# Tuning a minibinder against a cyanobacterial anti-sigma-factor antagonist

The surface this binder covers is a mostly helical patch of leucine, isoleucine, valine and alanine, flanked by polar and charged side chains. It belongs to an anti-sigma-factor antagonist from Cyanobacteriota.

Target sequence: MRSVETSVKVVRPVGALTSANVDAFKEEMIHAITSTSANEVAIDMAAVDSVDNSGLIALLAGCDTAKRHRKRLSLCDVAPRVRIVFELAQLDRAVSMVDSQELQAA

Starting binder, 71 residues: SIITEQQALDVAKVKIYYLRKLLRSGLSPEEKRREKRIARRSLERAKRLYGGAYSDELREAFDEVERLLNE

The predicted pose of the binder on its target:
Amino acid sequence: MRSVETSVKVVRPVGALTSANVDAFKEEMIHAITSTSANEVAIDMAAVDSVDNSGLIALLAGCDTAKRHRKRLSLCDVAPRVRIVFELAQLDRAVSMVDSQELQAA
Amino acid sequence: SIITEQQALDVAKVKIYYLRKLLRSGLSPEEKRREKRIARRSLERAKRLYGGAYSDELREAFDEVERLLNE
């Protein structure tokens, strides 16, 4: 009998998610989603202070990739001033936005 | 204003991306109409939270969102 592993792969971007650096983040996120054996991937947003449209679109591409690979994708610890832009862009409907306590409450 | 012009522009550009993906998706016509209603409400909220004069770039982006909502 095999046990079911409940693990979360975590990706931790830092600083601004903008056109200047978003390609490296997108590559890391997509690689994590496609290569992990975990059924959940979390993007730890605690060190992210701003996001432009390129960063938002990269996150949406991550959501699409996670759906295709049957993974759950979540964003945790999104700062309030970043969250308003996410909500206006409807990202909150495409991906779960949680804090670290909610990740534990499964 | 509660959001900056750049933030409003970023929101509009993401909505353009989202709506283009929605229009080519396999969702039913009813599901697409529901998603468009939600997107229109959030666009209206973004316009209210910005509240300022539109640059040409912002006006073009908001107009493109409106066009996609009406397809």
């Amino acid at each position: 009998m095999r046990s079911v592993e409940t693990s979360v792969k975590v990706v931790r971007p830092v600083g601004a998610l903008t056109s200047a650096n978003v390609d490296a983040f997108k590559e890391e996120m997509i690689h994590a989603i496609t290569s992990t054996s975990a059924n959940e991937v979390a993007i730890d947003m605690a060190a992210v202070d701003s996001v432009d449209n390129s960063g938002l679109i990269a996150l949406l591409a991550g959501c699409d990739t996670a759906k295709r690979h049957r993974k759950r994708l979540s964003l945790c610890d999104v700062a309030p001033r970043v969250r308003i832009v996410f909500e206006l862009a409807q990202l909150d409907r495409a991906v779960s936005m949680v804090d670290s306590q909610e990740l534990q409450a499964a | 204003s509660i959001i900056t012009e750049q933030q409003a522009l970023d929101v509009a550009k993401v909505k353009i991306y989202y709506l283009r993906k929605l229009l080519r998706s396999g969702l039913s016509p009813e599901e697409k109409r529901r998603e468009k209603r939600i997107a229109r409400r959030s666009l209206e909220r973004a316009k209210r939270l910005y509240g300022g004069a539109y640059s040409d770039e912002l006006r073009e982006a908001f107009d493109e969102v409106e066009r996609l909502l009406n397809e």

All structures and binding outcomes here are computed predictions, not laboratory measurements. Each round makes one or more swaps in the parent sequence, the best binder so far.

## Round 1

Binder Q7 rests against target V85, while binder R45 and A46 meet target L88. Could you tell me whether the Q7M, R45K and A46L variant loses or gains affinity?

Neither is predicted, so the parent sequence stays. M7 keeps the contact, K45 has no steady partner, and L46 only grazes target L88. A new contact between binder V11 and target A89 may offset the losses.

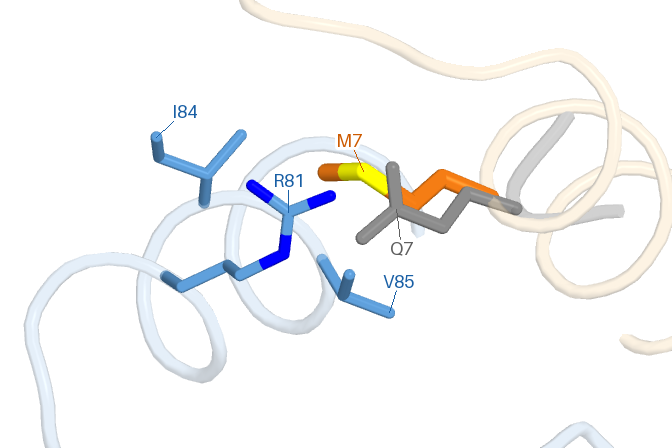
Q7M near target R81, I84 and V85, with the old side chain gray, the new one orange and target residues blue. In every panel, a dashed line is a polar contact in that particular model; the text counts only contacts that most of the models share.

## Round 2

Binder K13 touches target N53, E35 forms a salt bridge with target R93, and R45 lies against target L88. Do K13Q, E35W and R45K make a weaker binder?

Yes, a far weaker one is predicted, and the swaps are dropped. The variant cannot be placed reliably on the target. Since R45K was tolerated in round 1, the lost acid at 35 is a likelier suspect, though K13Q may contribute.

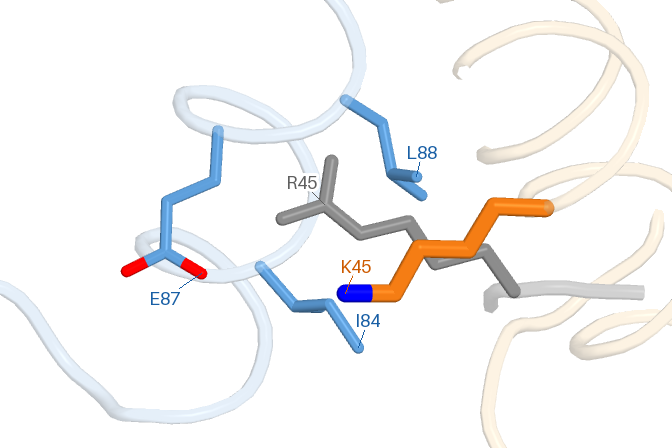
R45K beside target I84, E87 and L88.

## Round 3

Binder V14, on helix 1, nestles among target N53, L56 and A89. What is your verdict on V14D: a help, a hindrance or neither?

A large predicted hindrance, so valine stays. No dependable bound arrangement emerges, probably because burying a charge in this largely greasy spot strips it of water without offering an opposite charge.

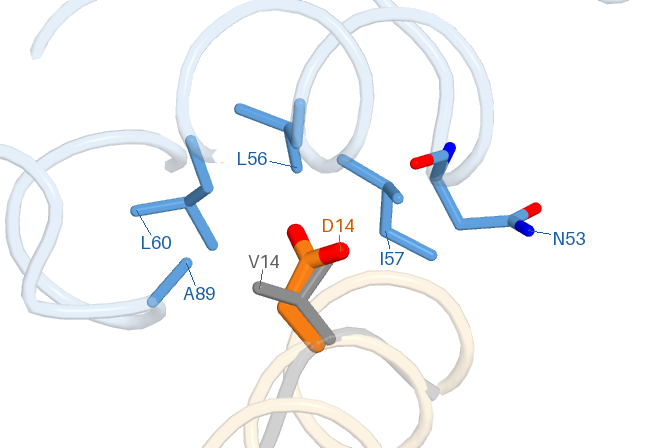
V14D overlaid on the parent's pose, with target N53, L56, I57, L60 and A89.

## Round 4

Binder Y18, on helix 1, only brushes target R93. Is Y18N likely to harm binding?

No, it is predicted to help, and it joins the parent sequence. N18 lightly touches target L60 and A89, while binder S42 loses its hydrogen bond to target Q90. These contacts do not explain the gain; perhaps a smaller side chain fits more easily.

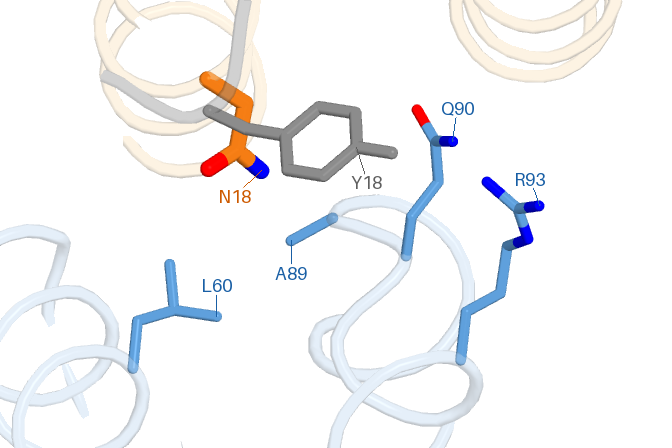
Y18N among target L60, A89, Q90 and R93.

## Round 5

Binder K15 hydrogen-bonds to the target's L88 backbone and Q90, Y17 covers target I57 and L60, and E71 has no steady partner. Would a variant with K15Y, Y17H and E71N bind less well?

Yes, it is expected to, and it is discarded. Y15 keeps the backbone bond and leans on target L88 and A89 but loses Q90, while H17 reaches only target I57. Binder S42 switches its hydrogen bond from the target's L88 backbone to Q90. The bulky ring at 15 may disturb this network, but no swap is isolated.

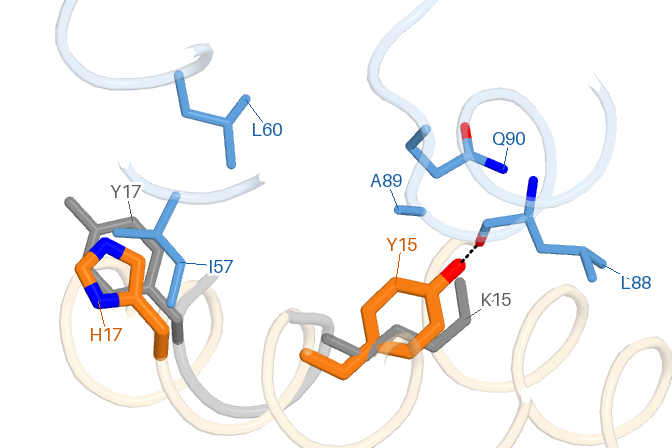
K15Y and Y17H with target I57, L60, L88, A89 and Q90.

## Round 6

Binder E35, on helix 2, pairs with target R93. In which direction does E35R shift affinity?

Downward, by prediction, so glutamate stays. R35 finds no steady contact, presumably because a second positive charge replaces attraction with repulsion.

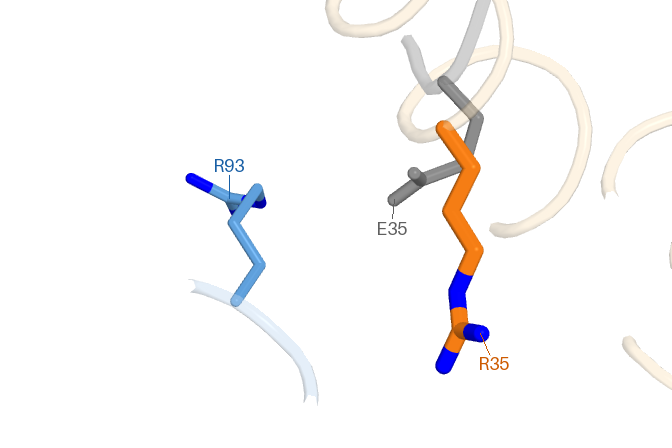
E35R and target R93.

## Round 7

Binder I3 touches target I84 and L88, Q7 touches target V85, and S42 meets target Q90 while hydrogen-bonding to the L88 backbone. Can you say whether I3L, Q7I and S42Q together lose or gain affinity?

They lose a great deal of predicted affinity and are rejected. The binder shifts: Q42 lacks the backbone bond, I7 moves to target R81 and I84, and binder D10 leaves target D52 and N53 for L56 and R81. Glutamine may be too long to do serine's job, though any of the three could drive the shift.

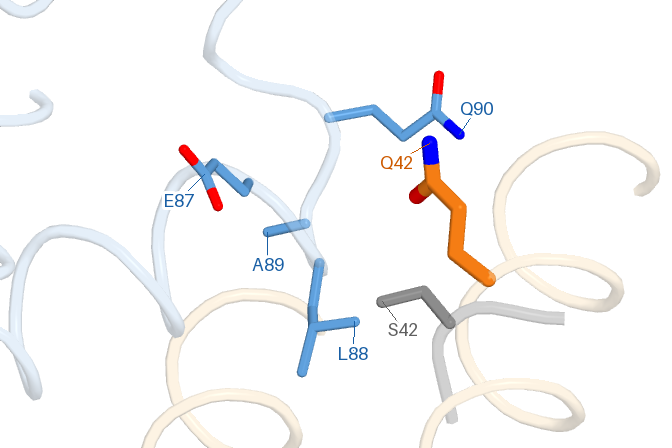
S42Q beside target E87, L88, A89 and Q90.

## Round 8

Binder Y17 covers target I57 and L60, A39 grazes target Q90, and A46 meets target L88. Do Y17H, A39T and A46V weaken binding?

No, modelled binding strengthens, and all three enter the parent sequence. H17 keeps only target I57, T39 and V46 keep the same partners, and binder L49 loses target I84. Valine may fill the space beside target L88 better, but the credit cannot be divided.

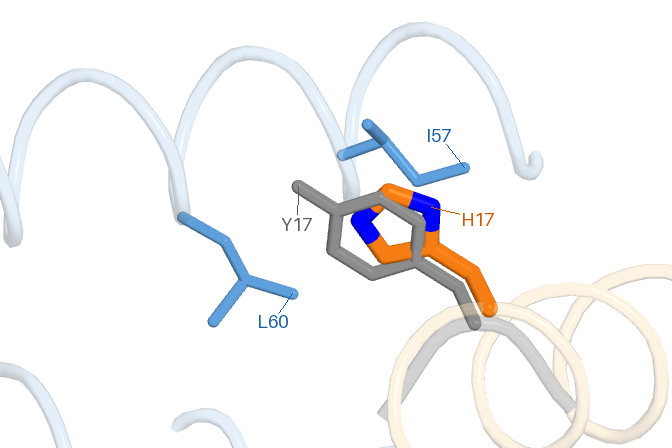
Y17H with target I57 and L60.

## Round 9

Binder I3, R45 and L49 all gather around target L88. Are I3Y, R45F and L49I a help, a hindrance or neither?

A severe hindrance in the prediction, so none is kept. The binder has no trustworthy placement. Two new aromatic rings may overcrowd the space around that leucine.

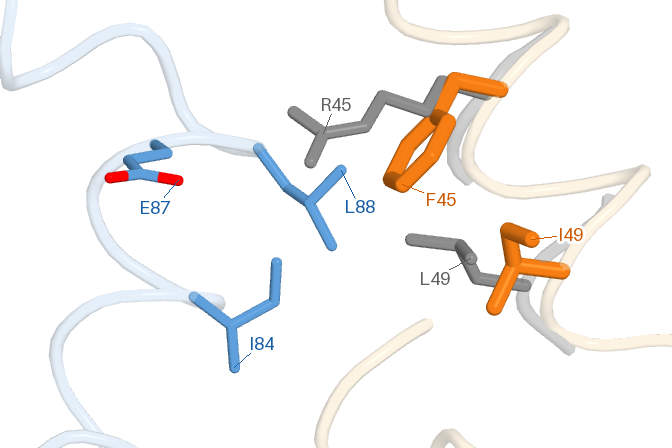
R45F and L49I overlaid on the parent's pose, with target I84, E87 and L88.

## Round 10

Binder K13 touches target N53, while binder R34 sits near the like-charged target R93 and E35 pairs with it. Are K13T, R34H and E35F likely to be harmful?

Yes, great harm is predicted, and the parent sequence stands. T13 keeps its contact, H34 has no steady one, and F35 merely skims target Q90. Losing the salt bridge probably accounts for part of the drop.

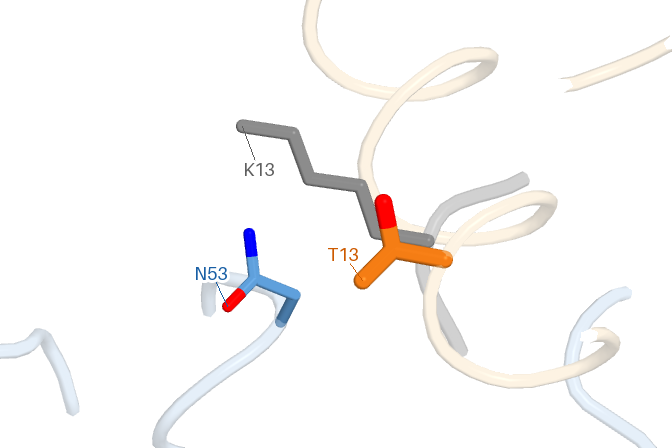
K13T next to target N53.

## Round 11

Binder R34, on helix 2, holds a positive charge close to target R93. Would the R34A variant bind less well?

No, it is expected to bind about as well, and the parent sequence is unchanged. Alanine makes no steady contact. Removing the apparent repulsion brings no gain, suggesting that it costs little.

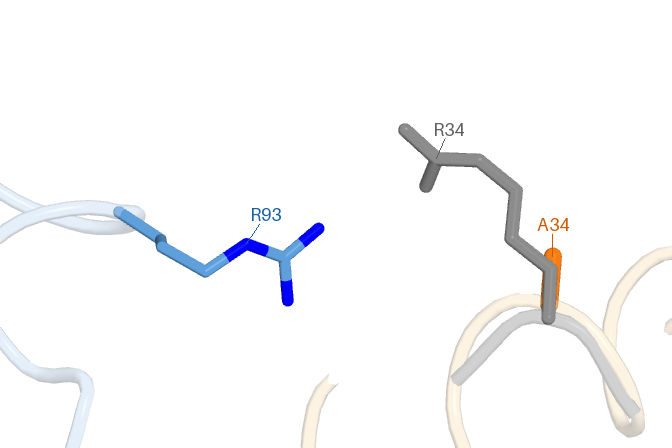
R34A and target R93.

## Round 12

Binder Q7 lies against target V85, I38 lies against target R93, and loop residue Y54 has no steady partner. Which way do Q7E, I38F and Y54R shift affinity?

Neither way, as computed, so they are not adopted. E7 adds a salt bridge to target R81, F38 keeps its partner, and binder V14 loses target A89. Gains and losses may cancel.

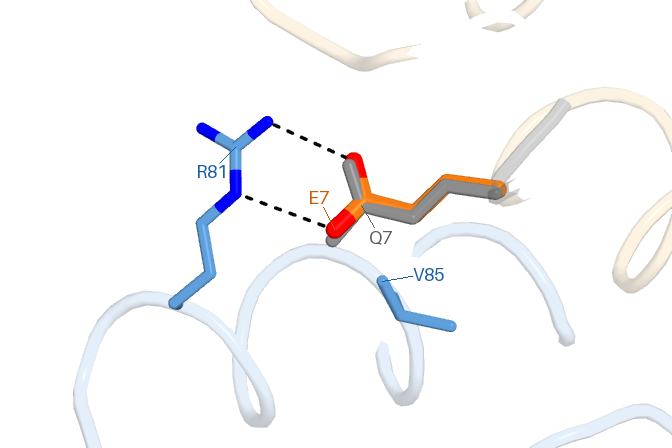
Q7E with target R81 and V85.

## Round 13

Binder D10 touches target D52 and N53, hydrogen-bonding to the latter's backbone. Binder H17 meets target I57, and N18 brushes target L60 and A89. Please tell me: do D10E, H17L and N18R lose or gain affinity?

They lose heavily in the prediction and are set aside. E10 keeps its bond but brings its charge near target D52, and L17 still meets target I57. R18 reaches target L60 and bonds to the A89 backbone, while binder V14 loses that alanine. Repulsion at 10 and crowding at 18 are both plausible causes.

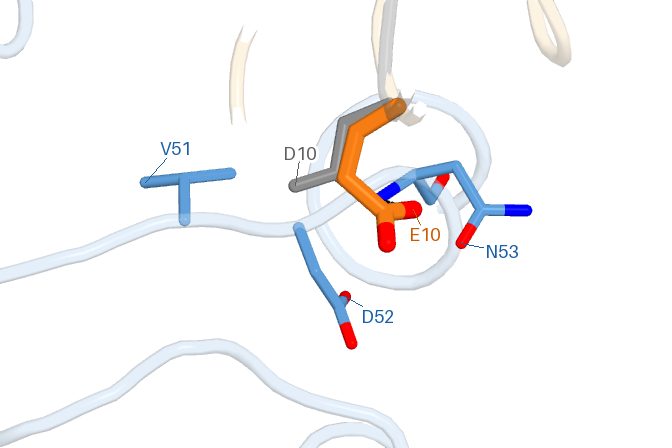
D10E beside target V51, D52 and N53.

## Round 14

Binder K13 touches target N53, H17 touches target I57, and S42 meets target Q90 and bonds to the L88 backbone. Do K13E, H17Y and S42A make the binder weaker?

Yes, predicted binding weakens, and the parent sequence remains. E13 keeps its contact and Y17 regains target L60, but A42 has no hydroxyl for the backbone bond. That loss may matter, although it is not tested alone.

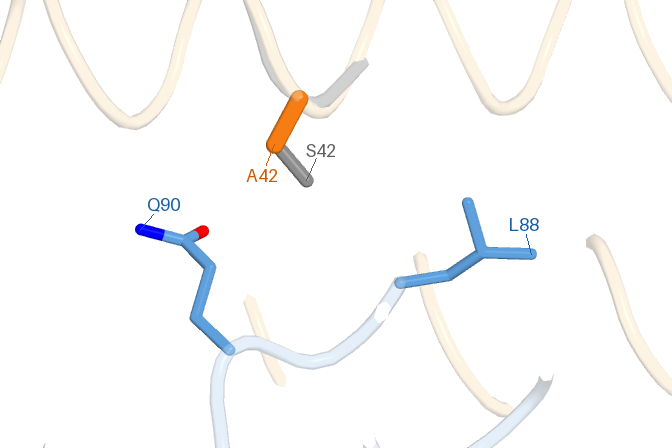
S42A with target L88 and Q90.

## Round 15

Binder V11 sits on target L88 and A89, V14 on target N53, L56 and A89, and S42 bonds to the target's L88 backbone. How would you judge V11S, V14L and S42A: help, hindrance or neither?

A major predicted hindrance, and none carries forward. No convincing complex forms. Less hydrophobic surface at 11, extra bulk at 14 and the missing hydroxyl at 42 could each contribute.

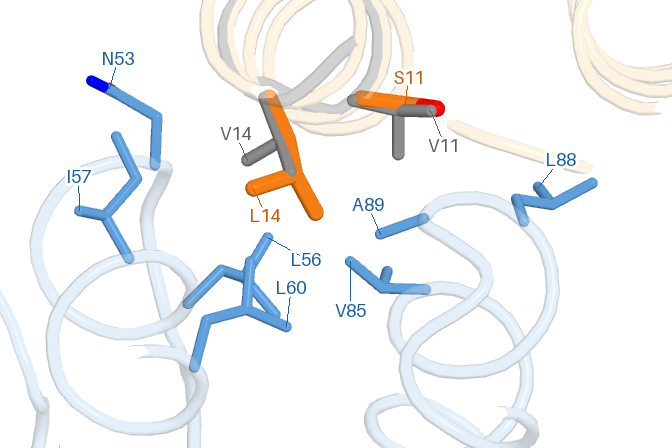
V14L and V11S overlaid on the parent's pose, with target N53, L56, V85, L88 and A89.

## Round 16

Binder K15, on helix 1, hydrogen-bonds to the target's L88 backbone and Q90. Is K15H likely to hurt binding?

No, it is predicted to be neutral, and lysine stays. H15 keeps the backbone bond and touches target A89, while binder I38 gains target Q90. This packing may make up for the lost hydrogen bond.

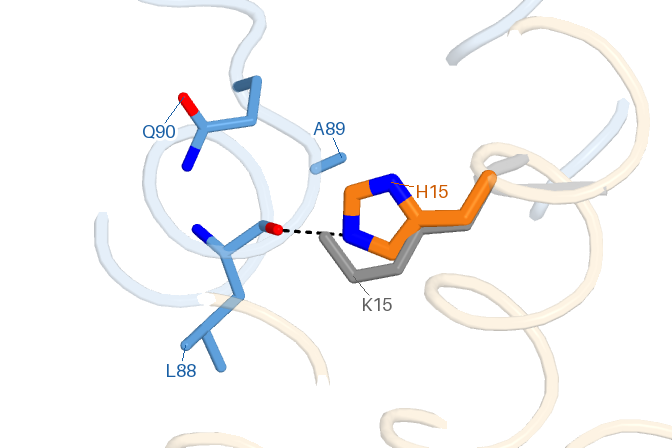
K15H near target L88, A89 and Q90.

## Round 17

Binder V14 fits against target N53, L56 and A89, I38 rests on target R93, and T39 grazes target Q90. Would the V14I, I38V and T39I variant bind less well?

Yes, far less well by prediction, so it is dropped. I14 adds target I57, but binder D10 loses its packing against target N53, and V38 and I39 make only glancing contact. Extra bulk at 14 may nudge helix 1, though the shorter side chain at 38 could also matter.

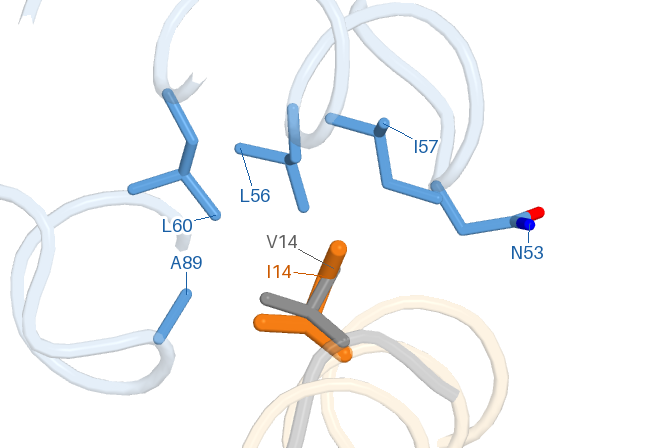
V14I among target N53, L56, I57, L60 and A89.

## Round 18

Binder E35 makes its salt bridge with target R93. In which direction would E35L move affinity?

Downward, the prediction says, and glutamate is retained. L35 hardly reaches target R93. Since a neutral replacement also falls short, the negative charge itself appears useful.

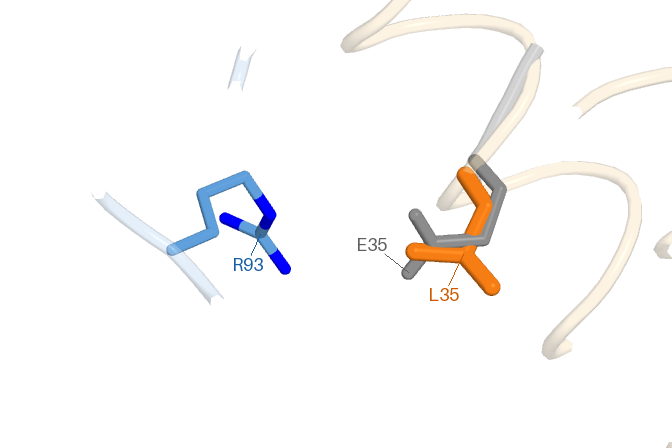
E35L and target R93.

## What the target wants

The best design comes from round 8 and carries Y17H, Y18N, A39T and A46V. It is predicted to bind far better than the start, with a confidently modelled interface.

Final sequence: SIITEQQALDVAKVKIHNLRKLLRSGLSPEEKRREKRITRRSLERVKRLYGGAYSDELREAFDEVERLLNE

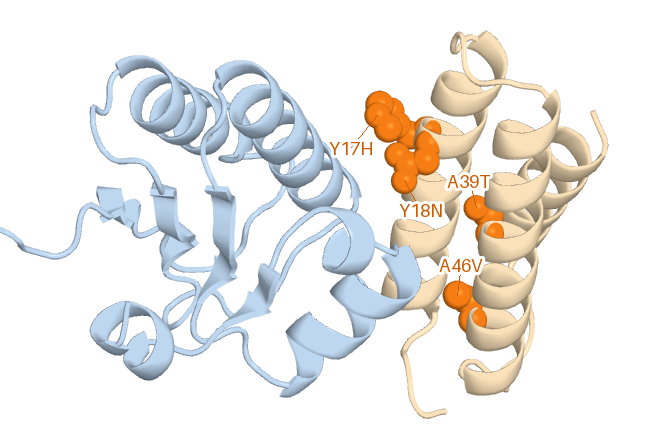
The final complex, with the target pale blue, the binder pale orange and the changed side chains as orange spheres.

On binder helix 1, the predictions favor compact hydrophobic side chains: V11 against target L88 and A89, and V14 against target N53, L56 and A89. Binder D10 and K15 supply hydrogen bonds to the target backbone, with histidine tolerated at 15. Asparagine is preferred to tyrosine at 18. Binder K21 pairs with target D64 but is never varied.

On helix 2, they favor an acid at 35 facing target R93, probably serine at 42 for its backbone bond, and aliphatic packing around target L88 from binder V46 and L49, joined by loop residue I3. Binder H17, T39 and V46 are supported only as a group, while positions 7 and 34 tolerate some change.

The predictions disfavor aspartate at 14 and losing the acid at 35. Less certainly, because those swaps come in combinations, they also disfavor enlarging 14, lengthening the acid at 10, replacing the serine at 42 and crowding target L88 with aromatic rings.